A methionine on a β-strand of the NlpE-like protein from Arenicella xantha offered the starting minibinder both a backbone for hydrogen bonding and a greasy side chain to lean against. Every structure and change in binding described here was computed, and none was measured at the bench.

Target sequence: MLFAGCTHHDAEVSVPSHWRYDTEEFSFGLQIIDEENCIAYAIHHERDGVGSDCKYQVKGNNYLVMGIKSDDSLHEPEYYKYIPEKQIFRYILEEGSETTMFELKEIEN

Starting binder: QNLLYRVVKLLKEGSDNHKVDEFELDGKRYRLEVTYDEKKDSIRIKLTDLETGKSTTKSLSGIPAYALIAIFEQ

The two are predicted to dock like this:
């Protein structure tokens, strides 16, 4: 313990880590690889999956995830808000939105 | 509570590329519009707060769009 009376876990996203949302029909995944790199993927359970390398930036608890196109340019940001007390990411439409599209839960490394 | 549930439901309805649903969440009324653009392989999502008229629009063209497009094309 570096600080008396304080237990600090799960306040930050582990690096590396793997996060996923699963339904009966499809799954979305986000793999945090290192300090700026990630992999985003989707699997349709009756079809093939697709994945892309991404860059990400952290602004408070907001993770701005930008897929890398075939010409190495970046897609527009996708916004994931980390919720430490629930240990989930919420995919939201824009920074500051209170409306959640879906939630990712951490899965085993 | 997740908007994705409503988006998926709309994408499964018929073959129209533009779909609209209205609903209430936490006492607020919303309009959700989902548009599939076949030429760009993208899904546009527009959420309007019907009390204020303010809208948020997001075009999904990456990995989330792929899964949603696959659902629409089923």
């Amino acid at each position: 313990m570096l600080f008396a009376g304080c237990t600090h876990h799960d306040a930050e996203v582990s690096v590396p880590s793997h996060w996923r949302y699963d339904t009966e029909e499809f799954s979305f995944g986000l793999q945090i690889i290192d300090e700026e790199n990630c992999i985003a993927y989707a699997i349709h359970h009756e079809r093939d999956g697709v994945g892309s390398d991404c860059k990400y930036q952290v602004k408070g608890n907001n993770y701005l995830v930008m897929g890398i196109k075939s010409d190495d340019s970046l897609h527009e940001p996708e916004y994931y808000k980390y919720i430490p007390e629930k240990q989930i990411f919420r995919y939201i439409l824009e920074e500051g939105s209170e409306t959640t599209m879906f939630e990712l839960k951490e899965i085993e490394n | 509570q997740n908007l994705l549930y409503r988006v998926v439901k709309l994408l499964k309805e018929g073959s129209d590329n533009h779909k609209v649903d209205e609903f209430e969440l936490d006492g607020k009324r919303y309009r959700l519009e989902v548009t599939y653009d076949e030429k760009k392989d993208s899904i546009r999502i527009k959420l309007t707060d019907l009390e204020t008229g303010k809208s948020t629009t997001k075009s999904l063209s990456g990995i989330p769009a792929y899964a949603l497009i696959a659902i629409f094309e089923q």

Each variant was built on the incumbent, the best design up to that point, and compared with it.

## L3A/L47M/Q74E

Binder Leu3, in the first helix, touched target Thr99 and Met101 and made a backbone hydrogen bond with Thr100. Binder Leu47 also met target Thr99, while binder Gln74 hydrogen-bonded to target His44. Once these swaps were made, the binder was predicted to grip far more loosely than the incumbent. No reliable bound arrangement emerged. Alanine may have left a hydrophobic gap, but the swaps could not be judged separately.

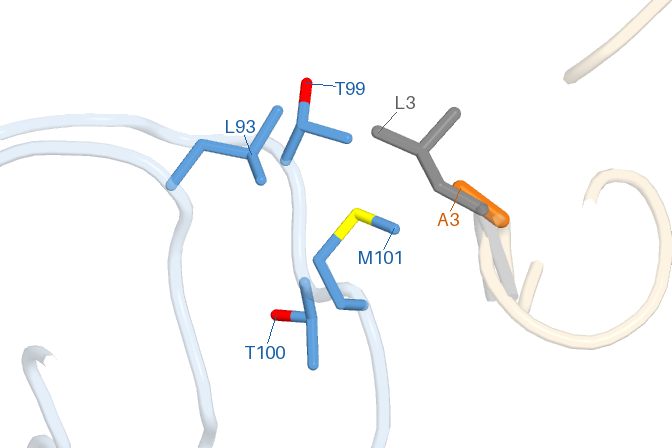
L3A beside target Thr99, Thr100 and Met101, with the old side chain gray, the new one orange and target residues blue. The close-ups each come from a single predicted structure, whose polar contacts are dashed; the text follows the consensus of the predictions, so the two can differ.

## Q1E/V8M/K12R

Binder Gln1 grazed target Thr100, binder Val8 rested against target Phe26, and binder Lys12 formed a salt bridge with target Glu25. Introduced together, the swaps gave a predicted affinity that was essentially conserved. Glu1 found no lasting partner, while Met8 and Arg12 took over the old contacts, probably because each preserved the relevant chemistry. The incumbent stayed.

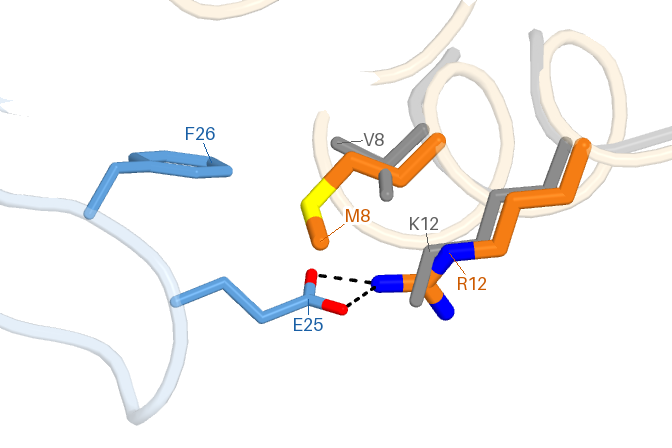
V8M and K12R with target Glu25 and Phe26.

## L3P

This swap changed only binder Leu3, the neighbor of target Thr99, Thr100 and Met101. The prediction was that it greatly weakened binding. The binder could not be placed with confidence. Proline lacks an amide hydrogen and restricts the backbone, so it plausibly disturbed the main-chain pairing while also removing leucine's reach.

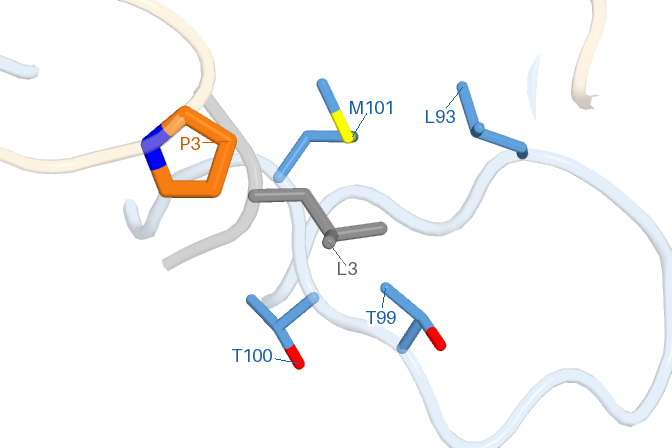
L3P with target Leu93, Thr99, Thr100 and Met101.

## N2E

Binder Asn2, in the opening loop, only brushed the target stretch from Thr100 to Glu103. With glutamate there, the modelled grip was about as tight as the incumbent's. Glu2 lay against target Phe102 but brought its negative charge near target Glu103, and the two effects may have cancelled. The swap was not kept.

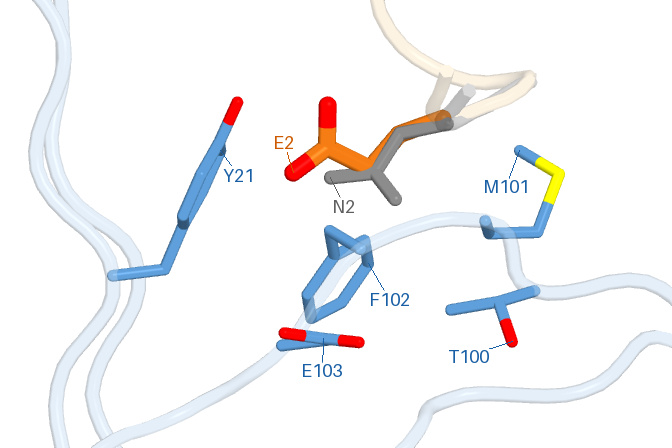
N2E with target Tyr21, Met101, Phe102 and Glu103.

## L4I/V8T/P64I

Binder Leu4 sat among target Tyr21, Phe26, Met101 and Phe102, with a backbone hydrogen bond to Met101. Binder Val8 touched target Phe26, and binder Pro64, in the second helix, touched target Phe28. These swaps gave a greatly improved predicted affinity, and the variant became the incumbent.

Ile4 retained the backbone bond and most of its neighbors, though it drew back from Phe26, which Thr8 still touched. Ile64 reached beyond Phe28 to target Tyr91 and Phe102. Filling that aromatic pocket was an appealing explanation, although no variant tested P64I alone.

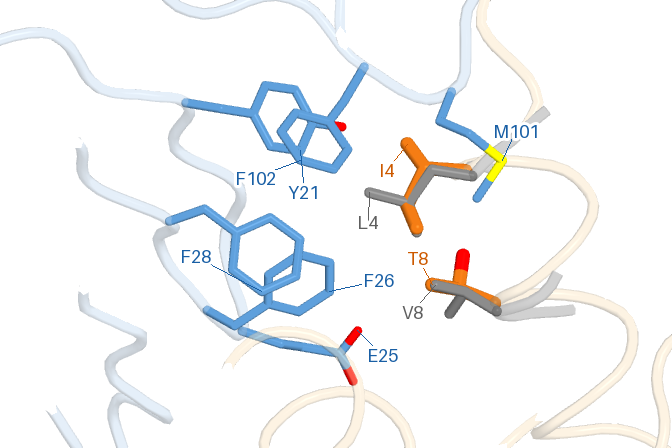
L4I and V8T with target Tyr21, Phe26, Phe28, Met101 and Phe102.

## I4D/L47M

Binder Ile4 nestled against target Tyr21, Met101 and Phe102, and binder Leu47, on the third strand, met target Thr99. The pair of swaps was expected to weaken binding sharply. No trustworthy complex was obtained. Burying aspartate's charge among hydrophobic groups would be costly, but L47M, now present in two such variants, could have contributed.

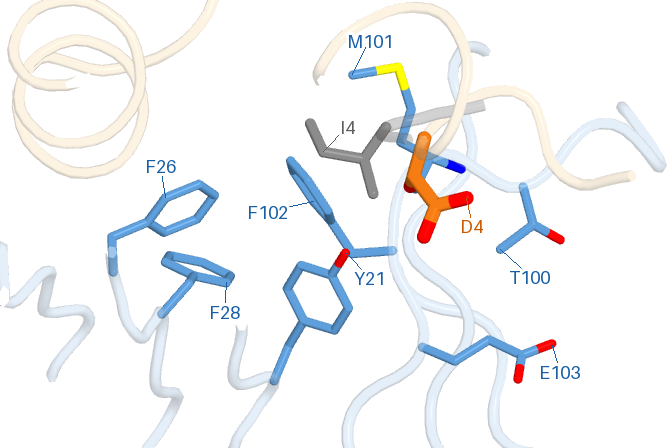
I4D with target Tyr21, Phe26, Phe28, Met101 and Phe102.

## I45Q/Q74K

Binder Ile45, also on the third strand, contacted target Leu93 and Met101, while the terminal binder Gln74 hydrogen-bonded to target His44. After these swaps, the binder was predicted to hold on far more loosely than the incumbent. Its position on the target became uncertain. A polar amide probably suited that greasy patch poorly, though the lysine's share was unknown.

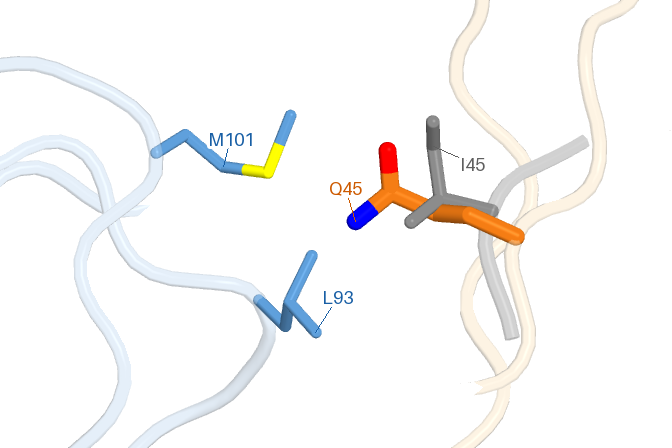
I45Q with target Leu93 and Met101.

## T56I

Binder Thr56, on the fourth strand, lay against target Leu93 and Glu94 and hydrogen-bonded to the latter. Isoleucine gave an improved computed affinity and was carried forward. Ile56 touched both residues but gave up the hydrogen bond. Both amino acids are β-branched and comfortable in strands, so the extra hydrocarbon beside Leu93 was apparently worth more than the hydroxyl.

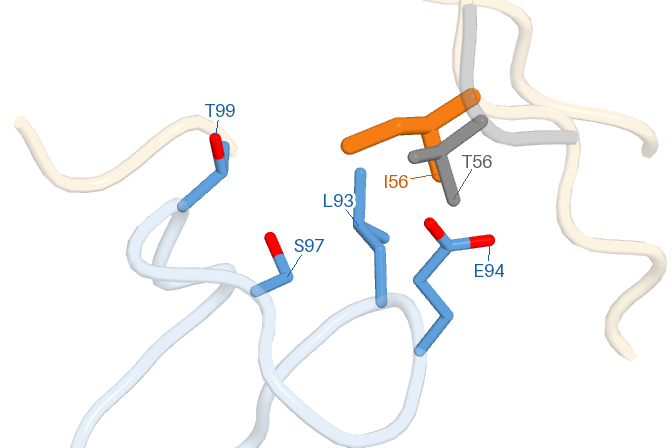
T56I with target Leu93, Glu94, Ser97 and Thr99.

## R6E

Binder Arg6, in the first helix, had no persistent partner on the target. Reversing its charge was predicted to leave binding roughly unchanged. Glu6 had no partner either, which suggested that charge mattered little this far from the target surface. The incumbent remained.

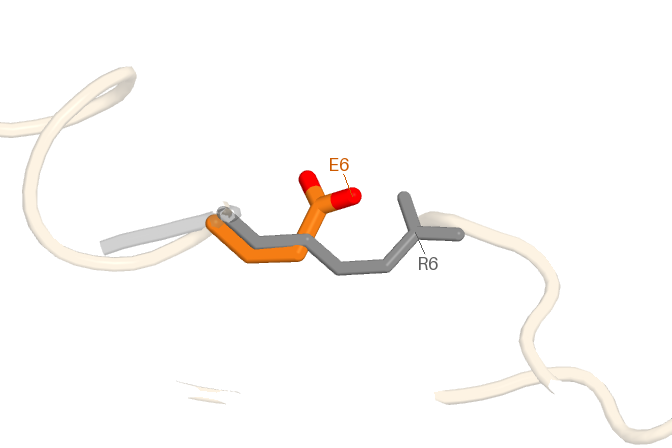
R6E, with no target residue near enough to be drawn.

## L60V/E73D/Q74D

Binder Leu60, in a loop, touched target Tyr91. Binder Glu73 formed a salt bridge with target Arg47, and binder Gln74 by now hydrogen-bonded to target Glu25. Once all were swapped, the modelled grip was far looser than the incumbent's.

Val60 only skimmed Tyr91, and Asp73 scarcely reached Arg47, which paired with Asp74 instead. The shorter side chains seemed unable to span the old distances, and the replacement salt bridge evidently did not compensate. Individual costs were not resolved.

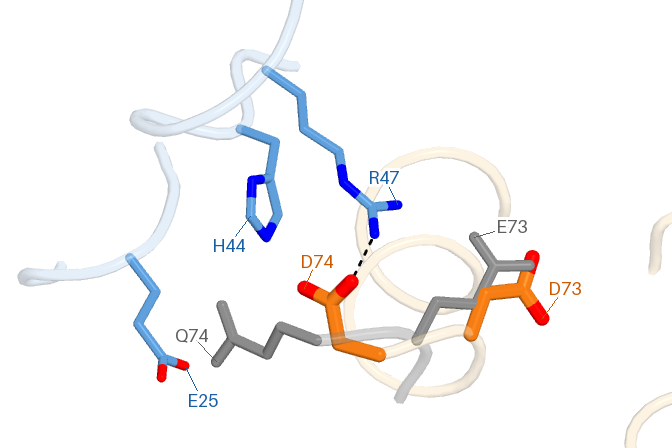
Q74D and E73D with target Glu25, His44 and Arg47.

## D16E/G62P

Neither binder Asp16, in a loop, nor binder Gly62, at the start of the second helix, engaged the target consistently. Introduced together, the swaps improved the predicted affinity, making this variant the incumbent.

Glu16 stayed out of the interface, whereas Pro62 rested against target His75. Nearby, binder Ser61 gained packing with target Glu78, and binder Leu68 with target Phe26. Proline often suits a helix's first turn and may have steadied this segment, but it was never tried without D16E.

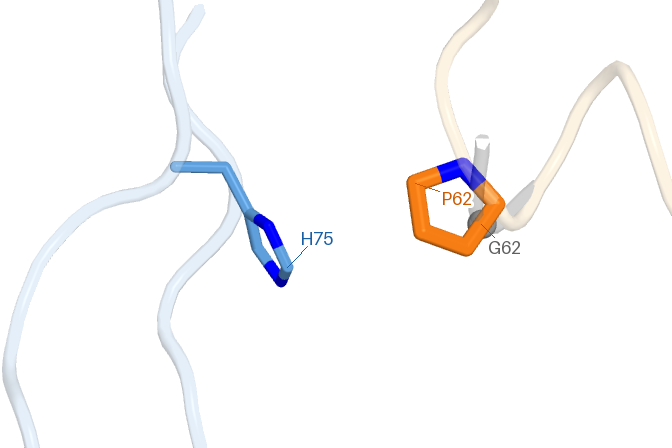
G62P with target His75.

## K58T/S61A/E73R

Binder Lys58 hydrogen-bonded to the backbone of target Pro77 and lay along target Leu93. Binder Ser61 made a backbone hydrogen bond to target Glu78, and binder Glu73 paired with target Arg47. The forecast for these swaps was weaker binding.

Thr58 and Ala61 kept their packing but lost the hydrogen bonds, and Arg73 abandoned Arg47, as might be expected of two positive charges. Any of these polar losses could have accounted for the decline.

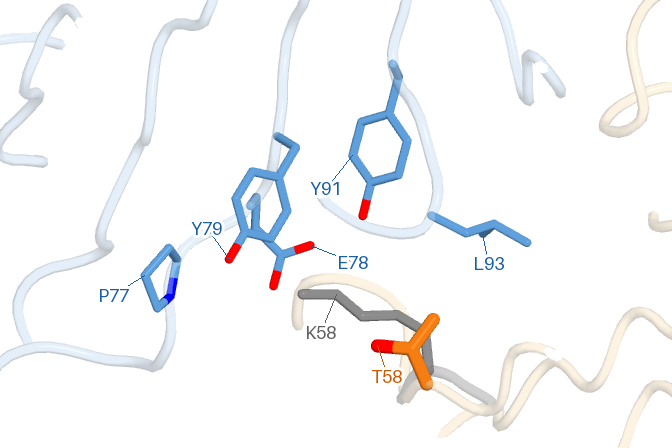
K58T with target Pro77, Glu78, Tyr91 and Leu93.

## I45S

In the incumbent, binder Ile45 pressed against target Leu93. With serine in its place, the binder was predicted to grip far more loosely. Ser45 made no lasting contact, and binder Thr8 also slipped off target Phe26. Together with the earlier glutamine variant, this suggested that the position needed hydrophobic bulk, perhaps to support the binder's own fold as well.

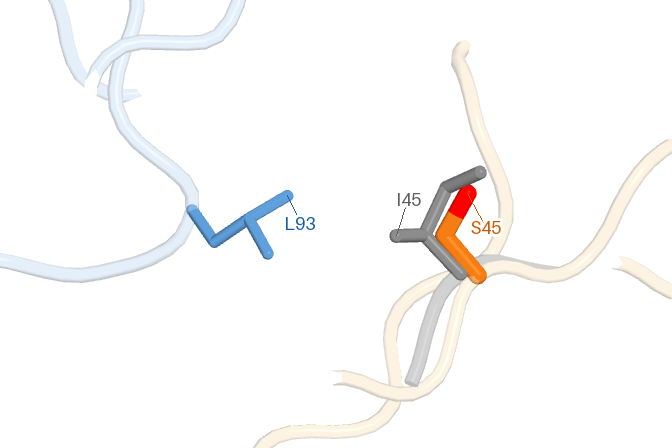
I45S with target Leu93.

## L3Y

Binder Leu3 touched target Met101 and shared backbone hydrogen bonds with target Thr100 and Met101. Tyrosine gave a severely compromised predicted affinity. The backbone bonds survived, but Tyr3 lay against target Thr99 instead of Met101. Binder Tyr30 lost Thr99, and binder Ile45 lost target Leu93.

The ring probably crowded its neighbors. Considered with the alanine and proline variants, this pointed to a space that fitted leucine closely.

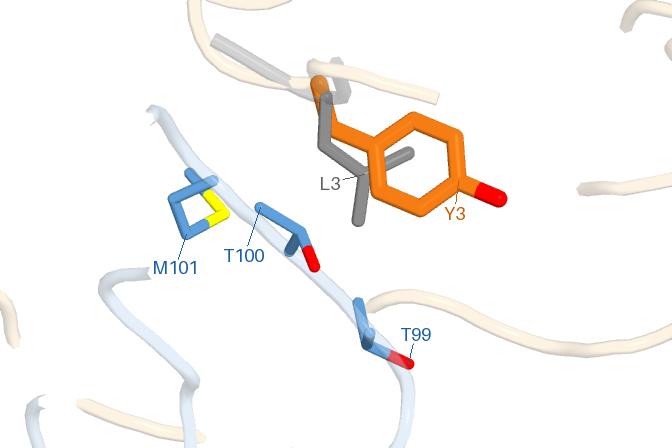
L3Y with target Thr99, Thr100 and Met101.

## I4F/A70E

Binder Ile4 contacted target Tyr21, Met101 and Phe102, while binder Ala70, in the second helix, sat against target His44 and Arg47. These swaps were expected to weaken binding greatly.

Phe4 exchanged Tyr21 for target Phe26 and Phe28. Glu70 lost alanine's contacts and approached the negatively charged target Asp48, from which binder Tyr66 came away. Charge repulsion, an oversized ring or both could have been responsible.

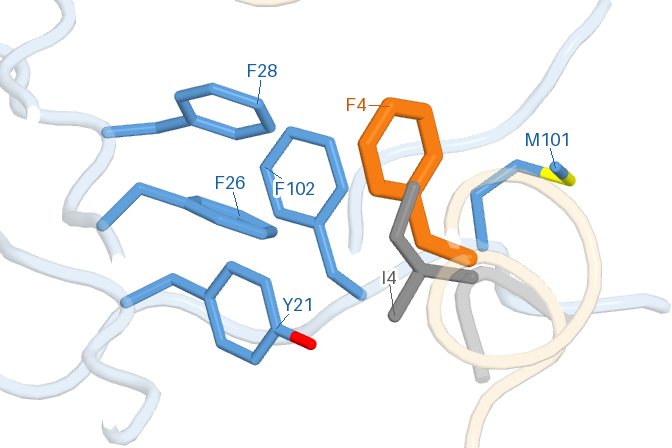
I4F with target Tyr21, Phe26, Phe28, Met101 and Phe102.

## L68A

Binder Leu68, in the second helix, lay across target Phe26 and Phe28. Once it was trimmed to alanine, the computed grip was far looser than the incumbent's. Ala68 reached neither ring, and binder Ile45 shifted from target Leu93 to Met101. Alanine favors helices, so lost hydrophobic packing was a likelier cause than a weakened helix.

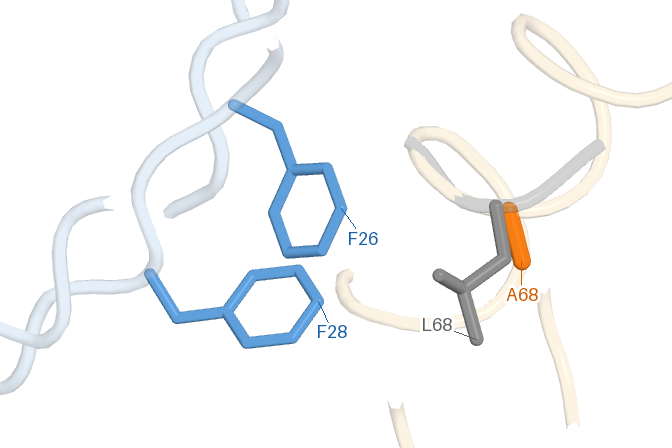
L68A with target Phe26 and Phe28.

## The resulting design

The best design overall carried L4I/V8T/D16E/T56I/G62P/P64I. It had a confidently modelled interface and was predicted to bind far more tightly than the starting binder.

Final binder: QNLIYRVTKLLKEGSENHKVDEFELDGKRYRLEVTYDEKKDSIRIKLTDLETGKSITKSLSPIIAYALIAIFEQ

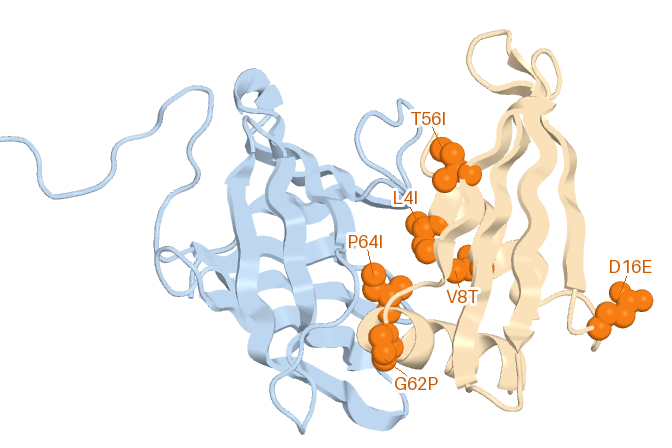
The whole final complex, with the target pale blue, the binder pale orange and side chains that differ from the start as orange spheres.

## What the target wants

The predictions favored aliphatic side chains against the target's aromatic patch: binder Ile4 by target Tyr21 and Phe102, binder Ile64 by target Phe28, Tyr91 and Phe102, and binder Leu68 over target Phe26 and Phe28. They also favored backbone pairing of binder positions 3 and 4 with target Thr100 and Met101, with leucine at 3, and isoleucines at binder positions 45 and 56 against target Leu93. Single swaps supported positions 3, 45, 56 and 68 most directly.

Grouped swaps suggested proline at binder position 62, a small residue at 70, and preserving the polar links from binder Lys58, Ser61 and Glu73 to target Pro77, Glu78 and Arg47. Binder positions 1, 2 and 6 tolerated glutamate, and either lysine or arginine at 12 paired with target Glu25.

The predictions argued against proline or tyrosine at binder position 3, a polar residue at 45 and a short side chain at 68. Less certainly, they discouraged charge or an aromatic ring at 4, an acid at 70, and shortening or reversing the charged side chain at 73.